Interviewer: The target is a lysozyme from Bacteroidales, with the sequence: MIYNLIRRHEGLRLHAYRCEGGMWTVGYGHTADVNAGTTVTEDEAMRLLREDVAEVRGRIEHMCAQDGVTLSAVQADALTSFAFNVGTEALRRSTLWSLVKRDPGDPAIAREFSRWVYGGGRRLPGLVKRREEEAALYFS

The starting minibinder is: RKLTEAEKAELRQLIDRLRNSAIGSPEAKEAFDRILDFVKVSSEAIKILGKKIPPEELKAYSSFYQ

Predicted structure:
């Protein structure tokens, strides 16, 4: 479920390339231990995606433990997809996380997802769609 | 242009306010907008911002604010 959401919104690259930040990147946005000439199969890209998602999920679990938050599986998946995209530190410091801490069931949480739609100073339709899907998952 | 010492102090206070406010709060928005006013007129403001705010945090602001 979460992996299909992330794959729909992330590009797949089987040959290493330099991303905007100068990092060697391969698969679904993977950067660890990547250099020029690195290649992966689709199966390897999927394995790396699972590992990277597990790391983000682990950071969200730590945040929940620190803040006394209990999430359902779909709520955790939605926030994991979000944090995979925008960063776990951004989530931790967001008004989205503030609402989750007060009441994970607050319907205003959907509106908070929808605010994270900018890149390069512009509202990006691809991010709008992704946030809508993440909010729908959260409340599914 | 170069900032006066008073302007540097104000900028540092705005940066602290931004960093201590939730991303998405009215307080963070106000601080962010005032910091941009400095950045528009001063490369020195850009340097101060880059020294005080970690790159991951800067990315977060650019993902949320225009």
């Amino acid at each position: 479920m979460i992996y299909n959401l992330i794959r729909r919104h992330e590009g797949l690259r089987l040959h290493a390339y330099r991303c905007e930040g100068g990092m060697w990147t391969v698969g679904y946005g993977h950067t660890a231990d990547v250099n020029a000439g690195t290649t992966v199969t689709e199966d390897e890209a999927m394995r790396l995606l699972r590992e990277d998602v597990a790391e983000v999920r682990g950071r969200i679990e730590h945040m929940c433990a620190q803040d006394g938050v209990t999430l359902s599986a779909v709520q955790a998946d939605a926030l994991t997809s979000f944090a995979f995209n925008v960063g776990t530190e951004a989530l931790r410091r967001s008004t989205l996380w503030s609402l989750v801490k007060r009441d994970p069931g607050d319907p205003a949480i959907a509106r908070e997802f929808s605010r994270w739609v900018y890149g390069g100073g512009r509202r990006l339709p691809g991010l709008v769609k992704r946030r809508e899907e993440e909010a729908a998952l959260y409340f599914s | 242009r170069k900032l006066t010492e008073a302007e540097k102090a104000e900028l540092r206070q705005l940066i602290d306010r931004l960093r201590n406010s939730a991303i998405g709060s009215p307080e963070a928005k106000e601080a962010f907008d005032r910091i941009l006013d400095f950045v528009k007129v001063s490369s020195e403001a850009i340097k101060i911002l880059g020294k005080k705010i970690p790159p991951e945090e800067l990315k977060a602001y650019s993902s949320f604010y225009q």

Designer: All structures and mutation effects here are computed predictions, not measurements.

Interviewer: The first candidate is E57R. In binder helix 4, E57 lies against target R93 and forms a salt bridge with it. Is the variant predicted to bind worse than the start?

Designer: Yes, far worse. No reliable bound arrangement emerges, probably because two positive charges replace an attractive pair.

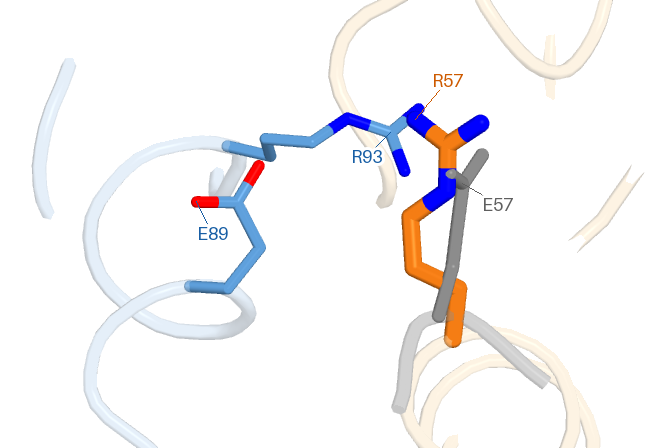
E57R overlaid on the earlier pose, with the old side chain gray, the new one orange, and target E89 and R93 blue. The close-ups each come from a single predicted structure, whose polar contacts are dashed; a bond that most other predictions lack is treated as absent in the text.

Interviewer: R19L changes a helix 1 residue whose backbone hydrogen-bonds to target R93. Is the prediction beneficial, detrimental or neutral?

Designer: Detrimental. That bond survives, but contacts shift elsewhere. Binder S21 loses its bond to R93, and binder E57 approaches the like-charged target E89. These costs may outweigh new contacts with target A90 and Y118.

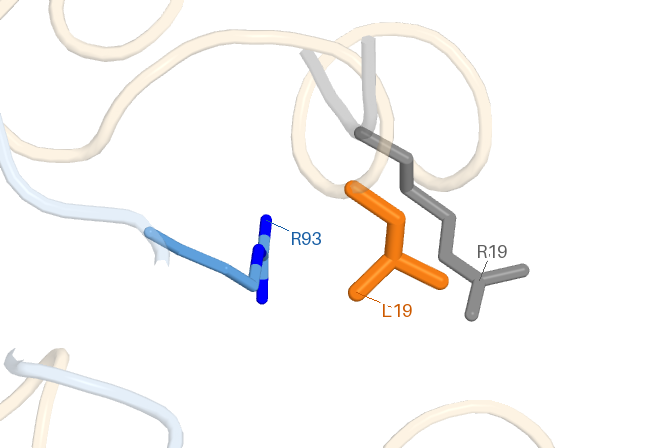
R19L beside target R93.

Interviewer: The binder's loop residue I23 rests against target R93 and W116, and its backbone bonds to R93 and T95. Should I23V make a better or worse binder?

Designer: A far worse one, by prediction, with no dependable placement. Valine is one carbon smaller and may underfill the space.

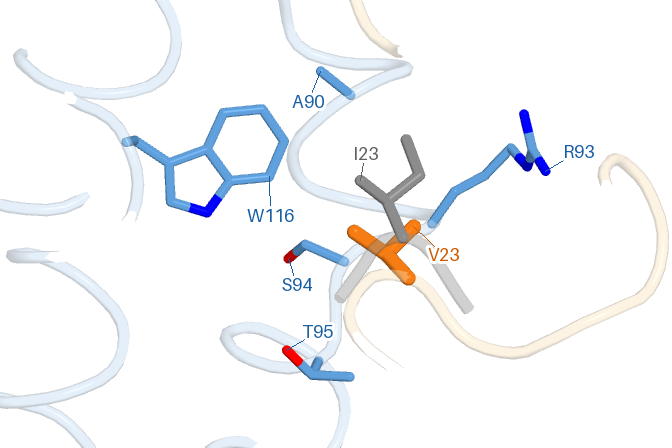
I23V overlaid on the earlier pose, with target R93, T95 and W116.

Interviewer: In binder helix 4, S63 touches target W116. Is S63R expected to bind worse than the current lead?

Designer: No, about the same, so the start remains the current lead. Arginine contacts target V86 and W116 and bonds to the backbone of N85. Binder L18 and S21 lose their bonds to target R93, perhaps cancelling the gain.

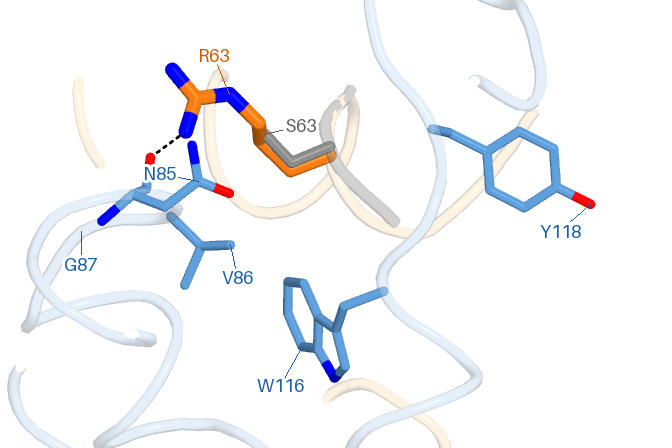
S63R with target N85, V86 and W116.

Interviewer: Next door, binder F64 leans on target R115 and W116. Choose a label for F64M: beneficial, detrimental or neutral.

Designer: Beneficial in the prediction, and it becomes the current lead. Methionine keeps both partners, and binder S63 gains backbone bonds to target V117 and Y118, although helix 4 loses some packing against target A90 and R93. A flexible side chain may let the backbones settle together.

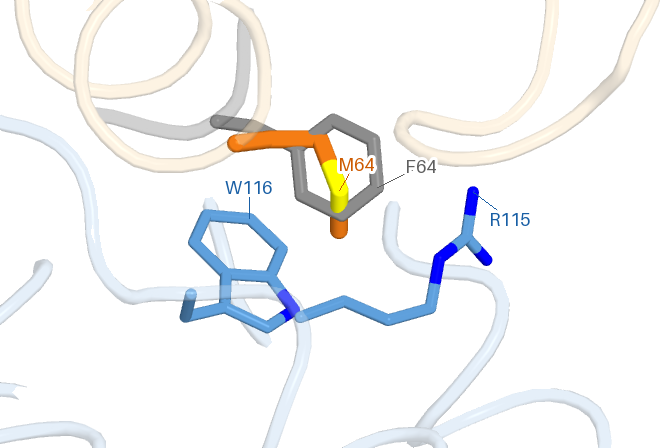
F64M with target R115 and W116.

Interviewer: I23Y replaces the loop isoleucine lying against target R93 and W116. Does it make a better or worse binder?

Designer: A far worse predicted binder, without a convincing fit. The ring is probably too bulky to let the loop make its backbone bonds.

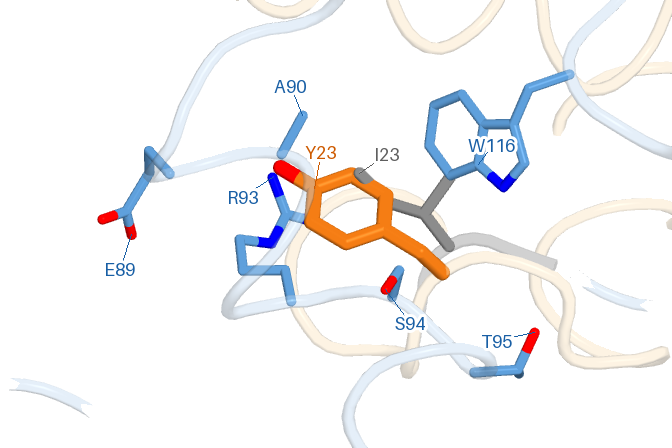
I23Y overlaid on the earlier pose, with target A90, R93, T95 and W116.

Interviewer: Y65, in the binder's tail, only grazes target Y118. Is Y65I predicted to be worse than the current lead?

Designer: Yes, much worse, and its position on the target becomes uncertain. So faint a contact doesn't explain that loss.

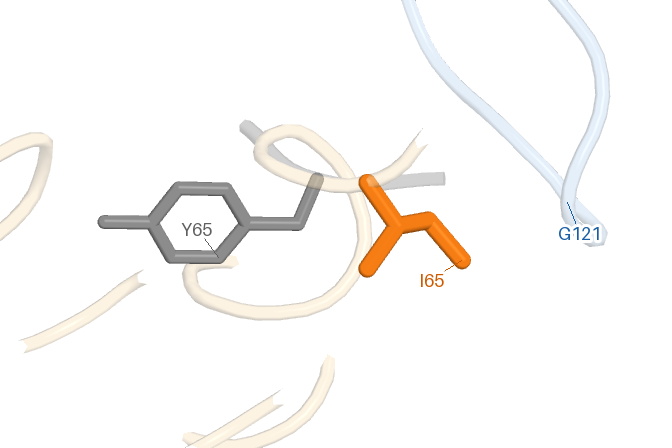
Y65I overlaid on the earlier pose, near target G121.

Interviewer: E57D alters the glutamate salt-bridged to target R93. Beneficial, detrimental or neutral?

Designer: Strongly detrimental, as computed, with no trustworthy complex. Aspartate keeps the charge but is shorter, which suggests that reach matters too.

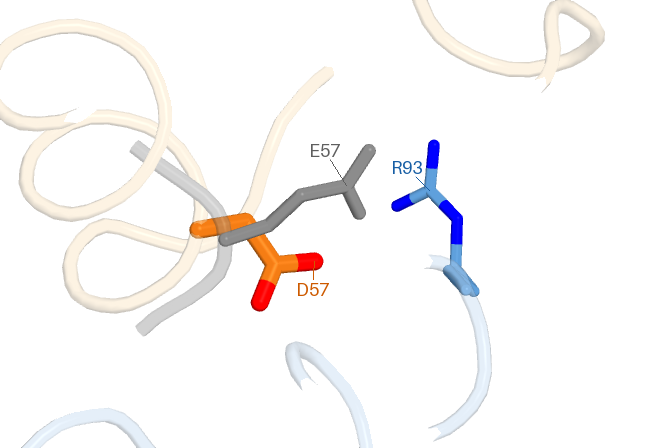
E57D overlaid on the earlier pose, with target R93.

Interviewer: In the binder loop, A22 brushes target R93 and T95. Would A22G improve or weaken binding?

Designer: It is predicted to weaken it greatly, leaving no clear docking. Glycine may loosen the loop that presents I23.

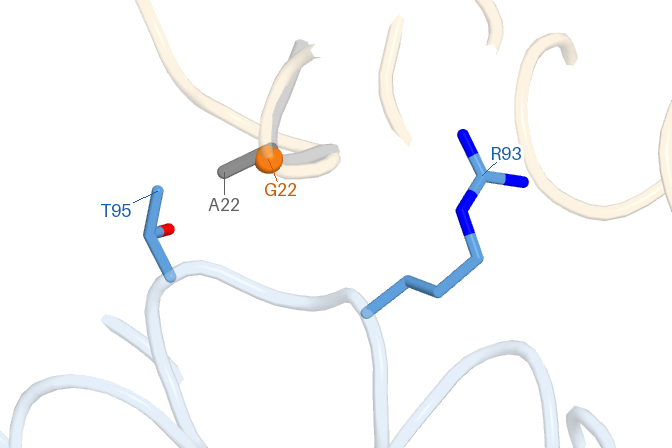
A22G with target R93 and T95.

Interviewer: S43, in binder helix 3, has no consistent target contact. Is S43D expected to be worse than the current lead?

Designer: Yes, far worse, with no reliable placement. Interface contacts don't account for this, though the added charge might disturb the binder's own fold.

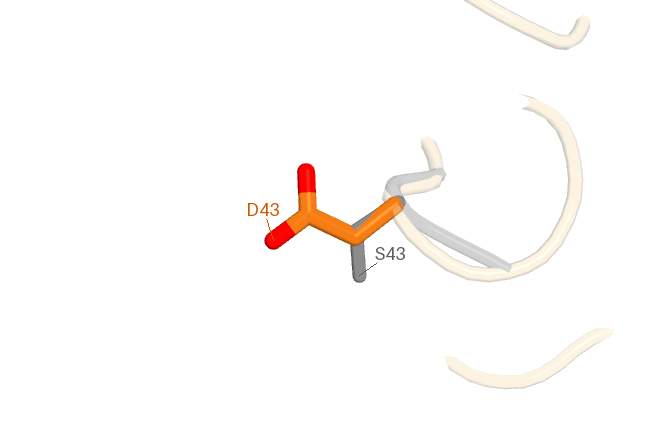
S43D overlaid on the earlier pose, with no target residue close enough to draw.

Interviewer: I23K puts lysine where isoleucine meets target R93 and W116. Which label applies: beneficial, detrimental or neutral?

Designer: Heavily detrimental, with no settled complex predicted. A positive charge probably sits poorly in a snug space beside R93.

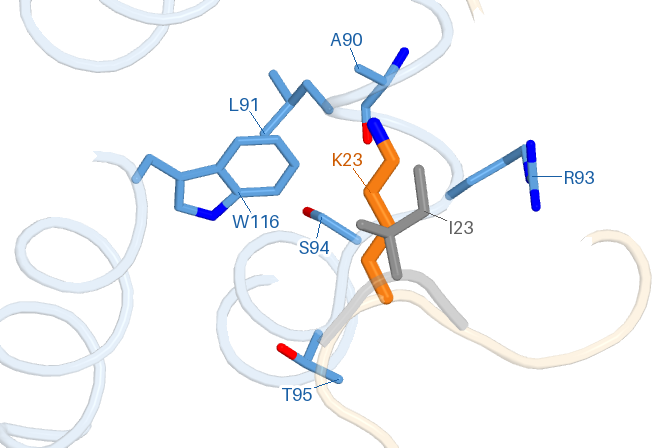
I23K overlaid on the earlier pose, with target R93, T95 and W116.

Interviewer: Binder S63 now touches target W116 and pairs its backbone with V117 and Y118. Does S63Y give a better or worse binder?

Designer: A far better one, by prediction, so it joins F64M in the current lead. Tyrosine keeps those contacts, adds packing against target N85, V86 and L127, and hydrogen-bonds to both the side chain and backbone of N85. Its ring likely fills space serine leaves empty while positioning the hydroxyl.

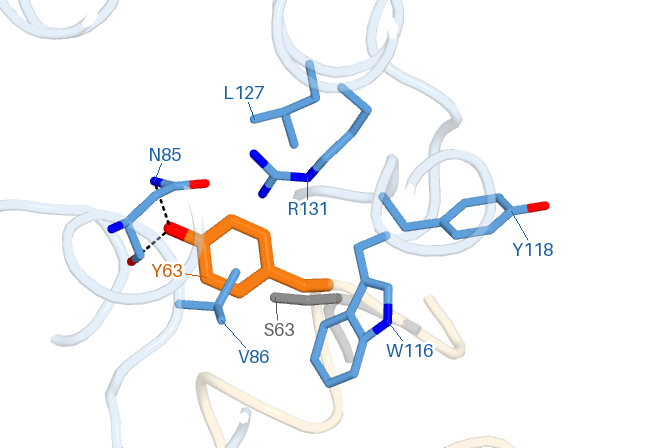
S63Y with target N85, V86, W116 and L127.

Interviewer: E57L puts leucine at the salt bridge to target R93. Is its modelled binding worse than the current lead's?

Designer: Yes, it is worse. Leucine rests against target E89 and R93, but the bridge goes, as do the bonds from binder L18 and S21 to R93. Glutamate may hold that arginine in place for its other partners.

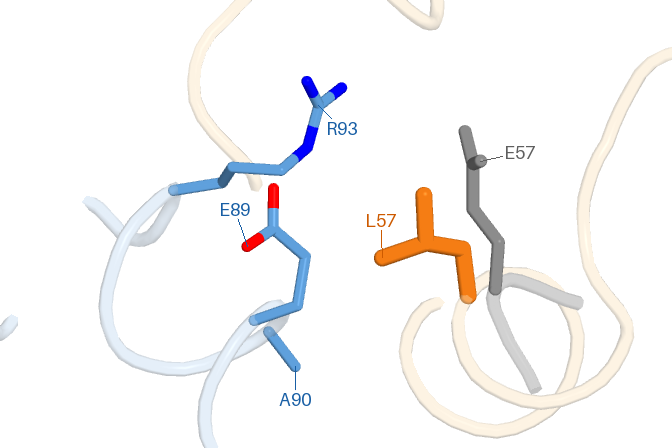
E57L with target E89, A90 and R93.

Interviewer: The backbone of binder loop residue G24 bonds to target R115. Is G24W beneficial, detrimental or neutral?

Designer: Severely detrimental in the prediction, with no credible bound position. The loop probably needs glycine's small size or backbone freedom.

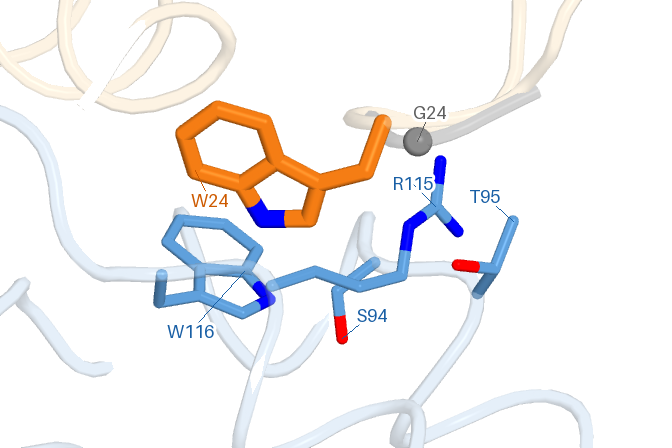
G24W overlaid on the earlier pose, with target T95, R115 and W116.

Interviewer: Y63R replaces the tyrosine nestled among target N85, V86, W116 and L127. A better binder or a worse one?

Designer: Far worse, as computed. Arginine forms a salt bridge with target E20 and keeps W116, L127 and the backbone pairing, but loses N85 and V86. Since it only matched serine earlier, it seems a poor substitute for tyrosine's ring and hydroxyl.

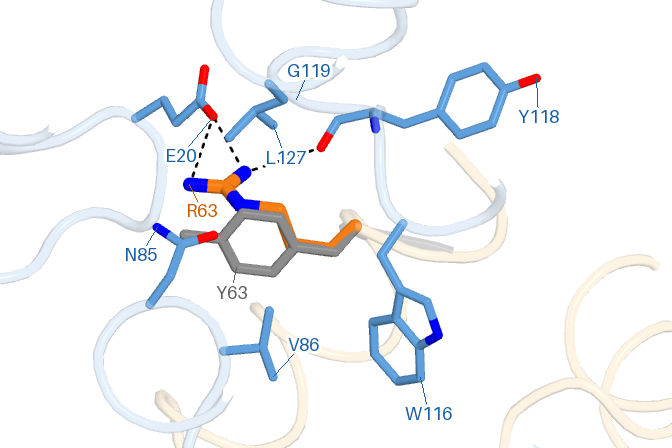
Y63R with target E20, N85, W116 and L127.

Interviewer: A28, in binder helix 2, makes no lasting target contact. Is A28N predicted to bind worse than the current lead?

Designer: No, better, and the mutation is carried forward. Asparagine only skims target R93, so the contacts offer little explanation.

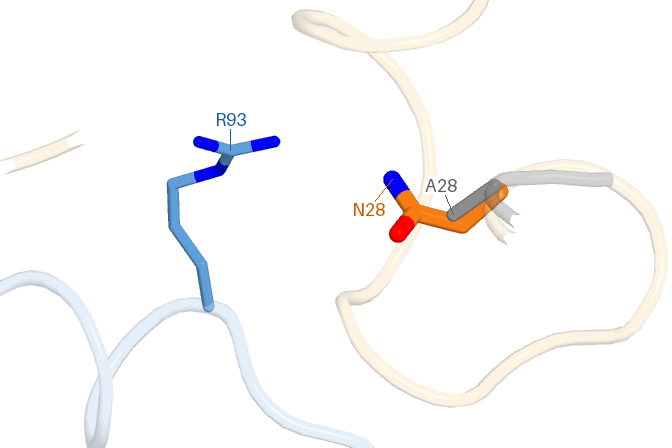
A28N near target R93.

Interviewer: Binder M64 lies against target R115 and W116. Would you label M64Y beneficial, detrimental or neutral?

Designer: Detrimental, by a wide predicted margin. Tyrosine touches the same two residues, so the partners alone don't explain it. Phenylalanine also trailed methionine, which suggests that rigid rings fit less well here.

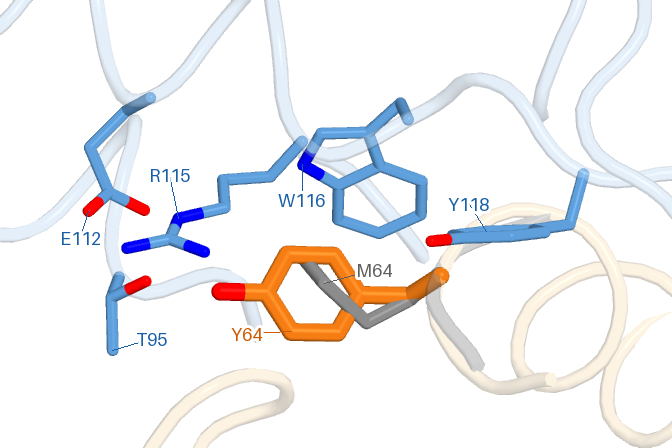
M64Y with target R115, W116 and Y118.

Interviewer: Which candidate is best overall?

Designer: A28N+S63Y+F64M, which is predicted to bind far better than the start and has a confidently modelled interface. Its sequence is: RKLTEAEKAELRQLIDRLRNSAIGSPENKEAFDRILDFVKVSSEAIKILGKKIPPEELKAYSYMYQ

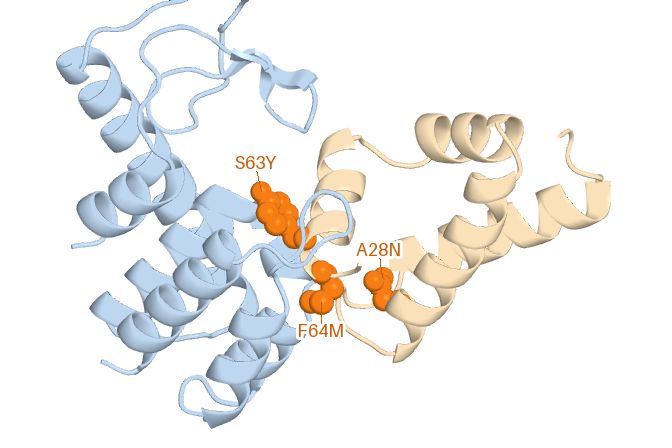
The whole final complex, with the target pale blue, the binder pale orange and the A28N+S63Y+F64M side chains as orange spheres.

Interviewer: What does this target want from a binder?

Designer: The predictions favor a binder that surrounds target R93 and covers W116. R93 takes backbone bonds from binder residues 18, 19, 21 and 23, a hydrogen bond from Y61, and a salt bridge from E57, where both charge and length appear to count. The binder loop does best with alanine at 22, isoleucine at 23 and glycine at 24.

On binder helix 4, the favored pair is tyrosine at 63, reaching target N85, V86 and L127, and flexible methionine at 64, against target R115 and W116. Asparagine is preferred at binder position 28, for unclear reasons.

The predictions argue against resizing or charging I23, shortening E57 or removing its negative charge, and placing a ring at 64. They also favor keeping binder R19, S43 and Y65, so a side chain with little target contact is not necessarily free to change.